# Mutating a nanobody against the regulatory protein RecX

The target was RecX from an unclassified Candidatus Latescibacteria organism, possibly just one domain of it: MAVNYHLNVMGGPRKITAISPQKRNPHRRSVFLNGEFAFGLSEEVIEKYRLRVGSEIDEETFTQILEKDEVARARDSALRYLSYRPRSKKEVIDKLSEKGYNESTIAKVIEDLIKAGLIDDLEFSRMWARDRLKNRPKGRRLIAQELWQKGVADEISRRAIEEVFRDVDEGEIAATLLERRLRRYRDLDQVRAKRRMFEFLLRRGFDRETIGKVVAEAWRKLEDEVW

The starting binder was a nanobody (VHH): QVKLEESGGGLVQAGRSLRLSCAASEHTFNYNLLGWFRQAPGKERESVAVIWIEYGYTSYADSVKGRFTISRDNAKKTLYLQMNSLKPEDTAVYYCAAFEPGPDGGDSWGQGTQVTVSS

This is the structural model for those sequences.
């Protein structure tokens, strides 16, 4: 649903003449002013302002109702997005911006979601780092870069990564990744094999100290094994 | 027929504890995002605690963090809210909710259970 309301160019008193359900959006109502369609509102806004047939709406109240409806719609959009998985603050901001909500509405929704605990960049970062250690694991450096791209502050990112990797041997992860690839290096000389192993682990986000130790051990295994 | 049903509310003295339960149908319990919400008289409904089932991940409103704990029992299809160190500000109707993923996903809400905290 686009966030653009139809401009109400009707003059004169704003008396509600009908409130009817919308077919496509069962939680929204069509509100008619002076016999003509004026706007769609969420059920929450209608209940909050106690709108009924026969009510008159002045300009200030009209503006407040439209603002509250936009916040309600934006909050619902964010909740749908969050229902799939936890999201960073930037991810939710970007999603609401993509849907066309204005900056003041987005700011209000984000503030509310943070207070409610539905947006928490530290917890998001912990989840992100843990998930990235599954199947095709990544080193600290690449995970930090991904969190930076998600808009997570460096302090929060470092804290989350340190916590997640406290119980994880990054060297063992890197070694396991290399073990899957040892056959690729068996026909290369030492210099070329070590260089390709190093480049592979660097691309996976491991730091140079970790890579150096892991590559040396992998080469030793390659020298000793029968293929 | 009832998809979500809360229980365990009541009158309690400040500083004491309550445990709320939410019985769910098997279908509704399998939604990914479940949680507890509350609404005090004259105020908007607010999130209290949520859980992302697939991730085993929980999050809490700042006002209840450290005092409330959300949990679940998959065998009983039940969501729980353990509320410790209750304050008069916690007085509200508490709702269990489940959120179906997807653009056409719907919300499921229980009828609510009253929690009243006396000072």
């Amino acid at each position: 649903m686009a966030v653009n309301y139809h401009l109400n160019v009707m003059g004169g008193p704003r008396k509600i003449t009908a409130i009817s359900p919308q077919k496509r959006n069962p939680h929204r109502r069509s509100v008619f002013l002076n016999g003509e369609f004026a706007f769609g509102l969420s059920e929450e806004v209608i209940e909050k302002y106690r709108l009924r047939v026969g009510s008159e709406i002045d300009e200030e109240t009209f503006t407040q109702i439209l603002e509250k409806d936009e916040v309600a719609r934006a909050r619902d959009s964010a909740l749908r997005y969050l229902s799939y998985r936890p999201r960073s603050k930037k991810e939710v901001i970007d999603k609401l911006s993509e849907k066309g909500y204005n900056e003041s509405t987005i700011a209000k929704v984000i503030e509310d979601l943070i207070k409610a605990g539905l947006i928490d960049d530290l917890e998001f970062s912990r989840m992100w780092a843990r998930d990235r250690l599954k199947n095709r694991p990544k080193g600290r450096r690449l995970i930090a870069q991904e969190l930076w791209q998600k808009g997570v502050a460096d302090e929060i990112s470092r804290r989350a990564i340190e916590e997640v990797f406290r119980d994880v041997d990054e060297g063992e992860i890197a070694a396991t990744l290399l073990e899957r690839r040892l056959r690729r290096y068996r026909d290369l000389d030492q210099v070329r094999a070590k260089r390709r192993m190093f480049e592979f682990l660097l691309r996976r986000g491991f730091d140079r100290e970790t890579i150096g130790k892991v590559v040396a051990e992998a080469w030793r295994k390659l020298e000793d094994e029968v293929w | 027929q009832v998809k979500l049903e809360e229980s365990g509310g009541g009158l309690v003295q400040a500083g004491r504890s309550l445990r709320l339960s939410c019985a769910a149908s098997e279908h509704t319990f399998n939604y990914n995002l479940l949680g507890w919400f509350r609404q005090a008289p004259g105020k908007e409904r607010e999130s209290v605690a949520v859980i992302w089932i697939e991730y085993g991940y929980t999050s809490y409103a700042d006002s209840v963090k450290g005092r409330f704990t959300i949990s679940r029992d998959n065998a009983k299809k039940t969501l729980y809210l353990q509320m410790n160190s209750l304050k008069p500000e916690d007085t509200a109707v508490y709702y269990c909710a489940a959120f179906e993923p997807g653009p056409d996903g719907g919300d499921s809400w229980g009828q609510g259970t009253q929690v009243t905290v006396s000072s």

The site was mostly helical, covering RecX Leu79 to Tyr84, the loop at Arg85 and Pro86, and a second stretch from around Ala116 to Met127. Numbering runs sequentially along each chain rather than following an antibody scheme, and all mutations were in the binder. Structures and outcomes alike were computed, not measured, so every verdict on binding is a prediction.

## 1. Tyr57Asp + Phe99Tyr + Pro101Gln

The Tyr57Asp + Phe99Tyr + Pro101Gln mutant lost a great deal of predicted strength against the starting design, and no reliable pose emerged. In CDR2, Tyr57 had rested on target Pro86, Glu123 and Met127 and hydrogen-bonded to Glu123. In CDR3, Phe99 had covered target Leu79, and Pro101 target Tyr84. Each replacement added polarity at a hydrophobic contact, so any could have contributed.

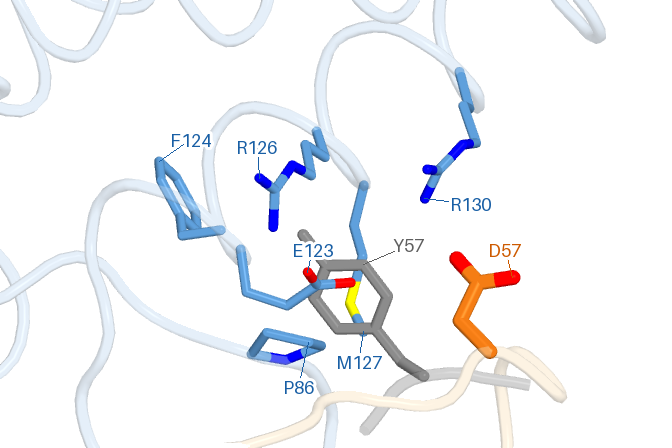
Tyr57Asp near target Pro86, Glu123 and Met127, with the old side chain gray, the new one orange and target residues blue. In every panel, a dashed line is a polar contact in that particular model; the text counts only contacts that most of the models share.

## 2. Gly102Pro + Gly105Ala

With Gly102Pro + Gly105Ala in CDR3, the binder was predicted to engage RecX about as strongly as the running best. Proline, which has no backbone NH, replaced the glycine's hydrogen bond to target Tyr84 with packing, perhaps an even trade. Ala105 only grazed target Arg80, as the glycine had. Neither mutation was kept.

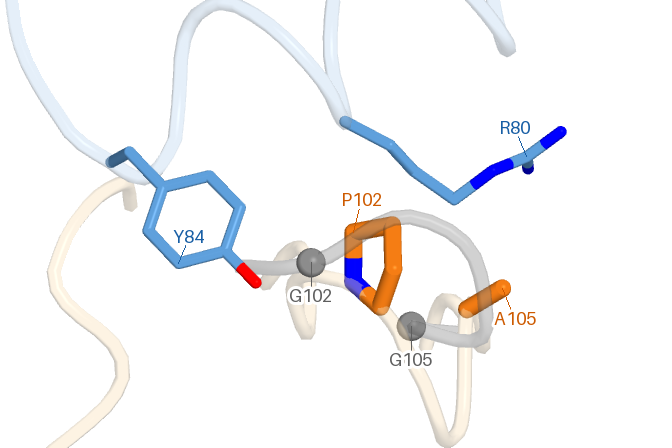
Gly102Pro + Gly105Ala beside target Arg80 and Tyr84, with the old binder overlaid on the new pose.

## 3. Asn32Tyr + Trp52Leu + Ser59Thr

The binder with Asn32Tyr + Trp52Leu + Ser59Thr badly underperformed the running best in the prediction and had no dependable pose. Asn32 in CDR1 had hydrogen-bonded to the backbone of target Ser83 and Tyr84, and Ser59 in CDR2 to that of target Gly117. Trp52, also in CDR2, had lain against target Leu82, Arg85 and Pro86 while bonding to the Leu82 backbone. Leucine offers neither that broad ring nor its NH, making it a plausible but unproven culprit.

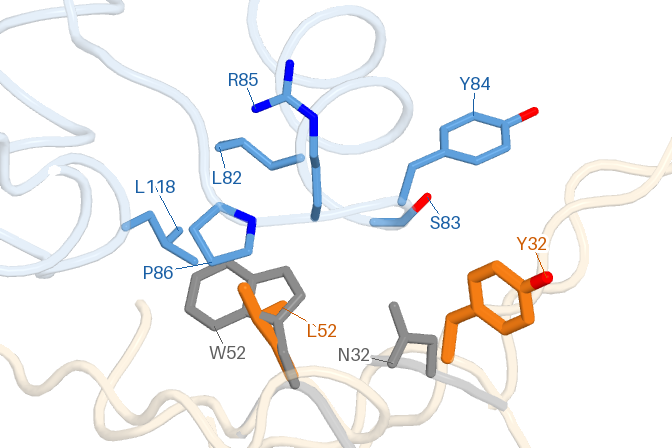
Trp52Leu + Asn32Tyr overlaid on the earlier pose, near target Leu82 through Pro86.

## 4. Ser59His + Phe99Met

Ser59His + Phe99Met loosened the predicted hold on RecX. His59 kept the hydrogen bond to target Gly117 and added packing there and on target Asp120, but framework Ala61 came off target Ala116. Met99 touched target Ser83 instead of Leu79. Giving up those hydrophobic contacts may have outweighed what the histidine added.

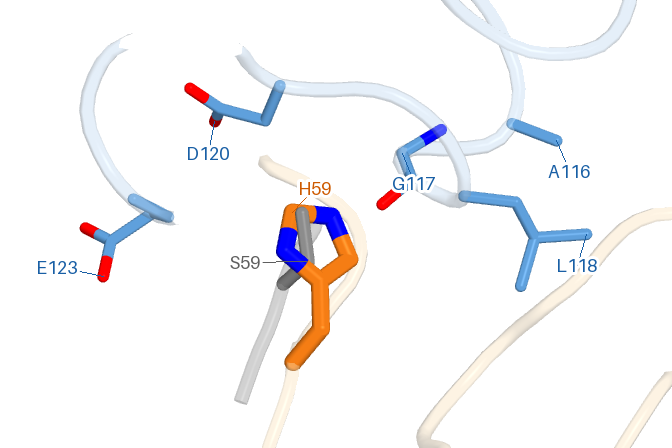
Ser59His among target Ala116, Gly117, Leu118 and Asp120.

## 5. Phe99Ile + Glu100Thr

For Phe99Ile + Glu100Thr, the model put binding roughly on par with the running best. Ile99 still met target Leu79, suggesting that this contact did not require a ring. Glu100's backbone hydrogen bond to target Arg80 gave way to a faint Thr100 contact with Leu79. The pose moved, and binder Tyr55 left target Pro86 and Met127. The pair was not kept.

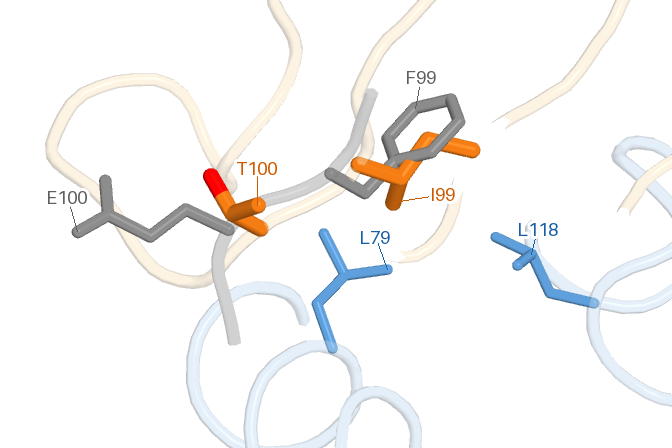
Phe99Ile + Glu100Thr near target Leu79 and Leu118, with the old binder overlaid on the new pose.

## 6. Tyr57Asp + Gly102Leu + Gly105Arg

The modelled interaction of Tyr57Asp + Gly102Leu + Gly105Arg was weaker than that of the running best, with no trustworthy pose. Asp57 again swapped a packing ring for a negative charge near target Glu123, a likely mismatch. However, Leu102 and Arg105 also added bulk where glycines had sat by target Tyr84 and Arg80, so the aspartate could not be singled out.

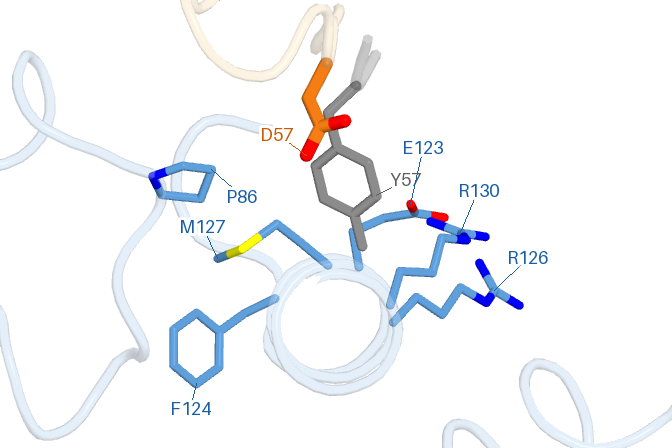
Tyr57Asp with target Pro86, Glu123, Arg126 and Met127.

## 7. Tyr31Arg + Asp104Lys

The Tyr31Arg + Asp104Lys mutant was predicted to engage RecX more strongly and became the running best. Neither position, in CDR1 and CDR3 respectively, touched the target steadily before or after, so direct contacts did not explain the gain. Elsewhere, framework Gln39 and Arg45 formed hydrogen bonds with target Glu44, while binder Asn32 lost its bond to target Tyr84. The added positive charge or altered loop shapes may have acted indirectly.

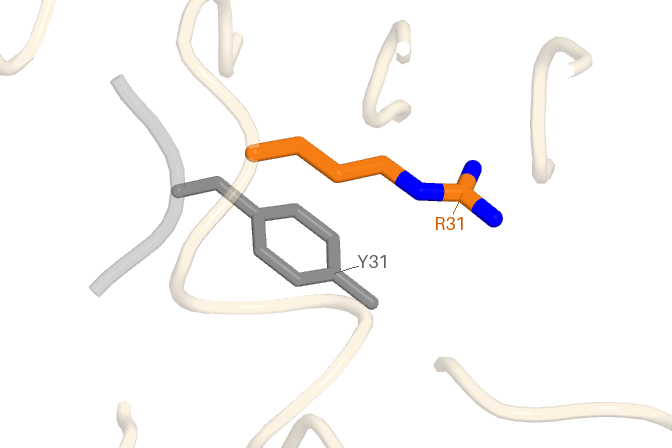
Tyr31Arg, with no target residue near enough to draw.

## 8. Phe99Asp + Gly102Thr

The binder with Phe99Asp + Gly102Thr fell far short of the running best in predicted binding, and its placement was uncertain. Aspartate put a charge where phenylalanine had covered target Leu79, and burying a charge against a hydrocarbon is usually costly. Threonine may also have restricted the backbone where Gly102 had bonded to target Tyr84.

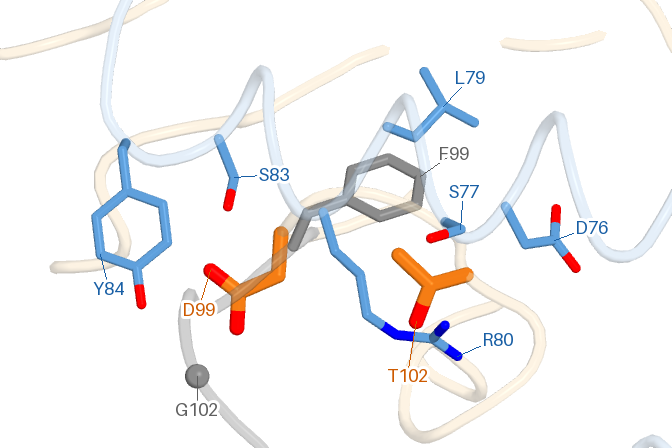
Phe99Asp + Gly102Thr overlaid on the earlier pose, near target Leu79, Arg80 and Tyr84.

## 9. Leu34Asn + Ser59Val

Leu34Asn + Ser59Val tightened the predicted hold, and both were carried forward. Position 34 in CDR1 had no steady target contact either way. Val59 gave up serine's hydrogen bond to target Gly117 but nestled against both Gly117 and Leu118, a reasonable setting for a small hydrophobic group. Binder Leu33 also reached target Leu79, and binder Asn32 regained its bond to target Tyr84. Either mutation could have driven the gain.

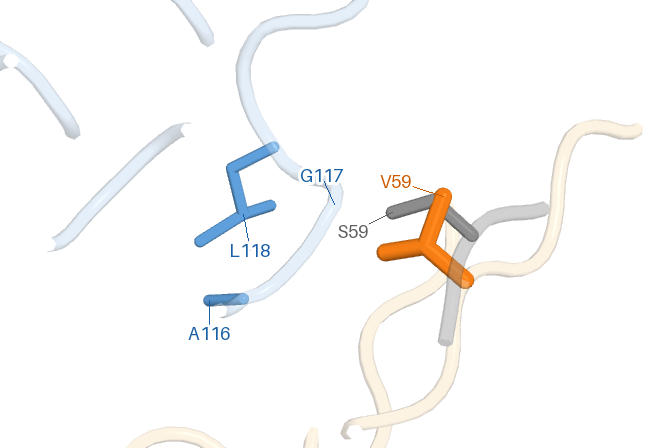
Ser59Val beside target Ala116, Gly117 and Leu118.

## 10. Asn32Asp + Val59Ile + Gly106Lys

With Asn32Asp + Val59Ile + Gly106Lys, binding looked much looser than the running best in the model. Asp32 lost the hydrogen bonds to the backbone of target Ser83 and Tyr84, perhaps because a carboxylate cannot donate as an amide does. In the shifted pose, Ile59 met target Glu123 instead of Gly117 and Leu118. Lys106 in CDR3 lost glycine's slight touch on target Arg80, and binder Leu33 and Phe37 both left target Leu79.

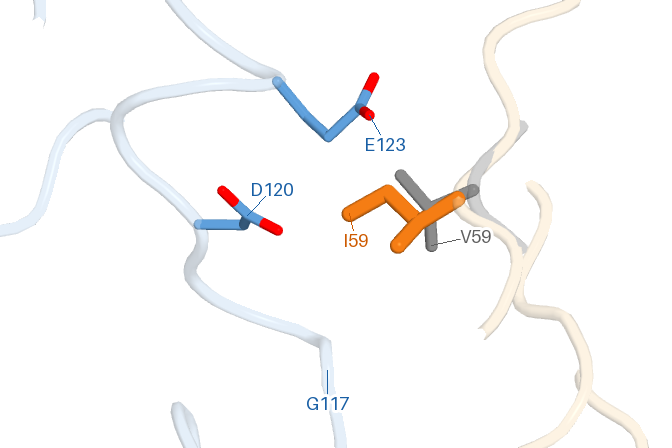
Val59Ile near target Gly117, Asp120 and Glu123, with the old binder overlaid on the new pose.

## 11. Glu54Gly + Phe99Leu + Asp107Pro

The interaction made by Glu54Gly + Phe99Leu + Asp107Pro gained predicted strength, making this the running best. Gly54 in CDR2 dropped a marginal contact with target Tyr84. As the pose shifted, position 99 moved from target Leu79 and Arg80 to Leu118, and Pro107 in CDR3 settled on Leu79.

Asp107 had formed a salt bridge with target Arg80 but also sat close to target Asp76. Removing that repulsion and adding hydrophobic packing may have repaid the lost bridge, though no mutation was tested alone. Binder Asn32 traded its hydrogen bonds for packing on target Ser83, which binder Trp52 now touched too.

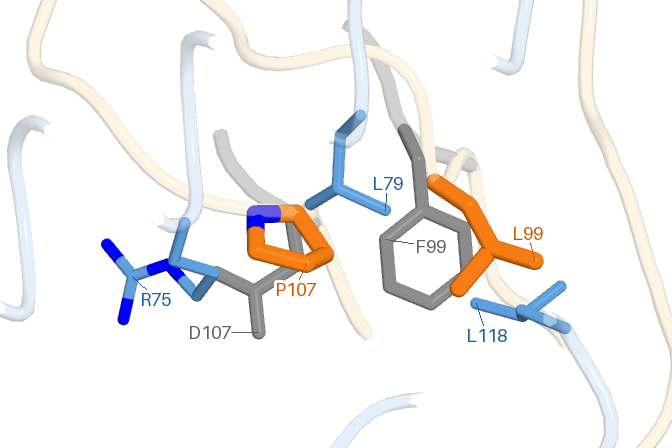
Phe99Leu + Asp107Pro near target Arg75, Leu79 and Leu118, with the old binder overlaid on the new pose.

## 12. Tyr55Met + Tyr57His

The Tyr55Met + Tyr57His mutant was expected to engage RecX about as strongly as the running best and was not adopted. Met55 preserved the CDR2 tyrosine's contacts with target Arg85, Pro86 and Met127. His57 stayed on Pro86 and Met127 but lost target Glu123, hydrogen bond included. Covering this patch apparently mattered more than having tyrosine hydroxyls.

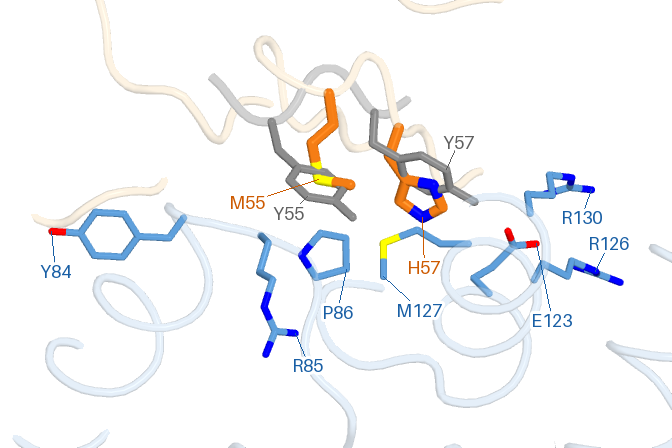
Tyr55Met + Tyr57His against target Arg85, Pro86, Glu123 and Met127.

## 13. Asn32Gln + Pro103Ala + Gly105Ser

The binder with Asn32Gln + Pro103Ala + Gly105Ser was predicted to underperform the running best. The longer Gln32 only skimmed target Ser83 and Tyr84, where asparagine had fitted against Ser83. Ala103 in CDR3 lost proline's contact with target His27, and Ser105 stayed peripheral. The pose shifted, taking binder Trp52 off target Ser83 and Tyr57 off target Pro86, so the cost may have been spread across the interface.

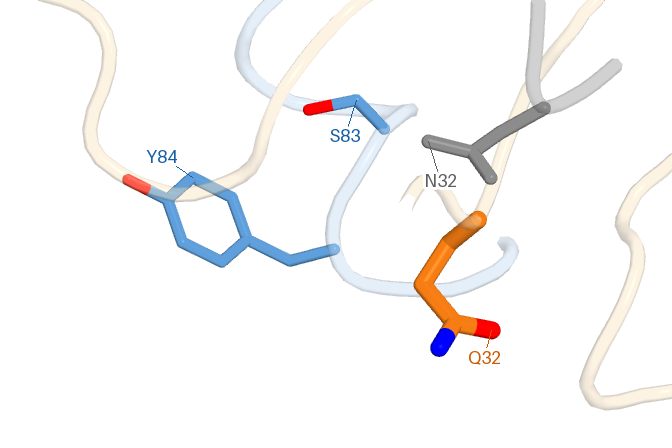
Asn32Gln beside target Ser83 and Tyr84.

## 14. Leu33Tyr + Leu99Met

Leu33Tyr + Leu99Met made the predicted hold much looser. Leu33 in CDR1 had fitted against target Leu82 and Ser83, whereas tyrosine met Ser83 and Leu118. Met99 left Leu118 for target Leu79 and Ser83. Binder Asn32 and Trp52 both lost Ser83, suggesting that the new side chains disturbed a closely fitted center.

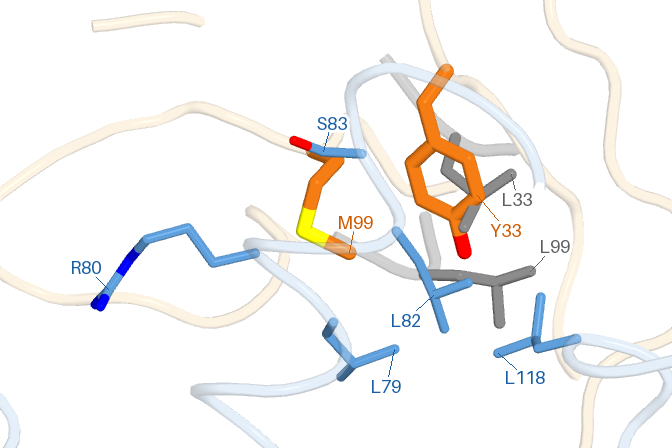
Leu33Tyr + Leu99Met among target Leu79, Leu82, Ser83 and Leu118.

## 15. Val50Gln + Pro101Leu

For Val50Gln + Pro101Leu, modelled binding came out far below the running best. Gln50 in CDR2 exchanged valine's packing on target Leu118 for a hydrogen bond to the target Gly117 backbone. Leu101 kept proline's contacts with target Asp76 and Arg80 but lost Leu79. Binder Leu33 and Leu99 also came off target Leu82 and Leu118, respectively. The new bond probably could not replace so much hydrophobic contact.

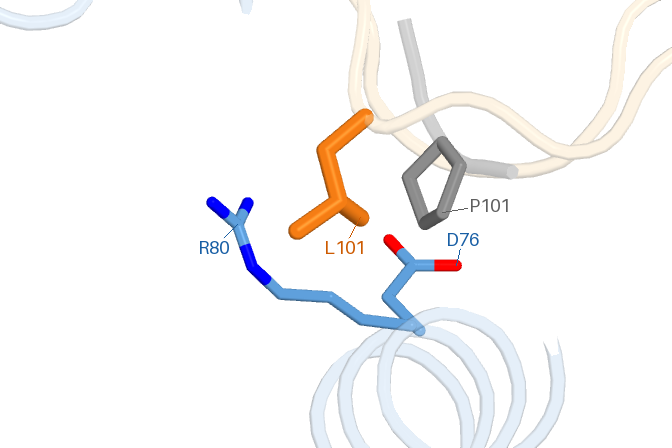
Pro101Leu near target Asp76 and Arg80, with the old binder overlaid on the new pose.

## 16. Leu33His + Gly105Ala

The interaction made by Leu33His + Gly105Ala was predicted to be much weaker than that of the running best. Like tyrosine earlier, His33 kept target Ser83 but lost Leu82, and the pose moved. Ala105 remained at the fringe, brushing target Arg80. Since Gly105Ala had been tolerated in mutant 2, albeit in another background, the polar ring at 33 was the likelier cause.

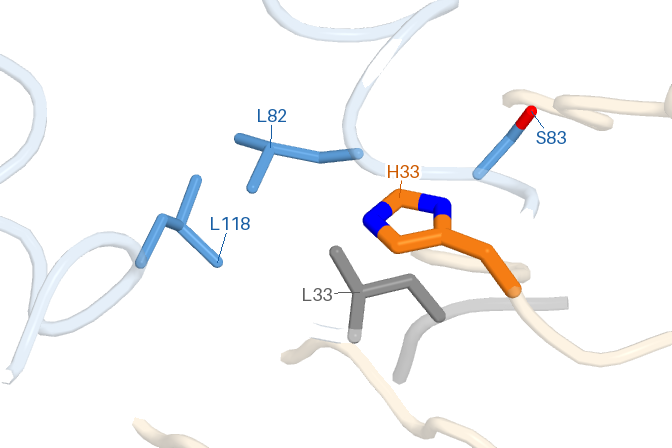
Leu33His with target Leu82, Ser83 and Leu118.

## 17. Tyr55Phe + Tyr57Leu + Pro103Lys

The Tyr55Phe + Tyr57Leu + Pro103Lys mutant roughly matched the running best in predicted strength and was not kept. Phe55 retained target Arg85, Pro86 and Met127, while Leu57 touched only target Glu123, without the hydrogen bond. Lys103 swapped packing on target His27 for a backbone hydrogen bond to target Arg80. In the shifted pose, new framework contacts from Phe37 to target Leu79 and Gln39 to target Glu44 may have offset the losses.

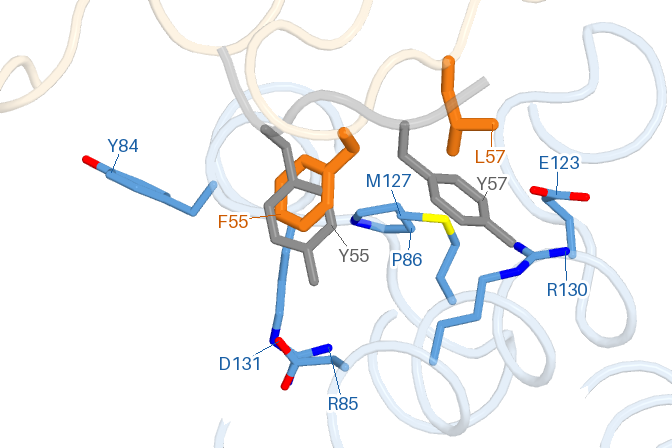
Tyr55Phe + Tyr57Leu near target Arg85, Pro86, Glu123 and Met127.

## The final design and what RecX wants

The overall best was mutant 11, carrying Tyr31Arg + Leu34Asn + Glu54Gly + Ser59Val + Phe99Leu + Asp104Lys + Asp107Pro. It had a confidently modelled interface and was predicted to bind far better than the start.

Final sequence: QVKLEESGGGLVQAGRSLRLSCAASEHTFNRNLNGWFRQAPGKERESVAVIWIGYGYTVYADSVKGRFTISRDNAKKTLYLQMNSLKPEDTAVYYCAALEPGPKGGPSWGQGTQVTVSS

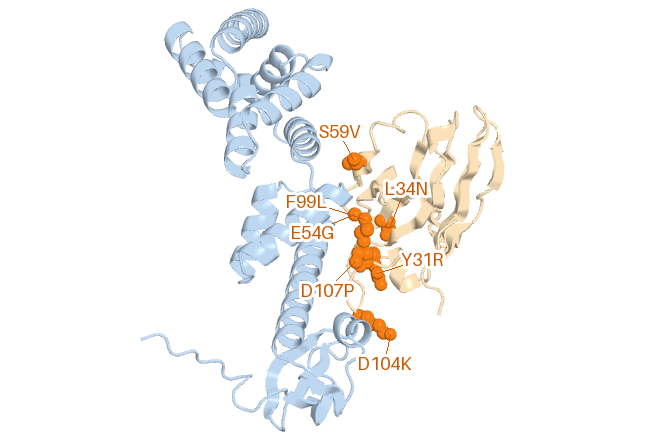
The whole final complex, with RecX pale blue, the binder pale orange and side chains that differ from the start as orange spheres.

The predictions favored compact hydrophobic side chains over the target's exposed leucines: binder Leu33 on Leu82, Val50 and Leu99 on Leu118, and Pro101 and Pro107 on Leu79. They also favored keeping binder Trp52, which bonded to the target Leu82 backbone and covered Ser83, Arg85 and Pro86, with Asn32 beside it on Ser83 and a small valine at 59.

Around target Pro86, Glu123 and Met127, sizeable uncharged side chains seemed sufficient: Tyr, Met or Phe at binder position 55, and Tyr, His or Leu at 57. Positive charge at 31 and 104 accompanied a predicted gain, for unclear reasons.

The predictions disfavored mutants with aspartate at 32, 57 or 99, a polar ring at 33, glutamine at 50 or methionine at 99. All of these came with other mutations, so they are patterns to test individually.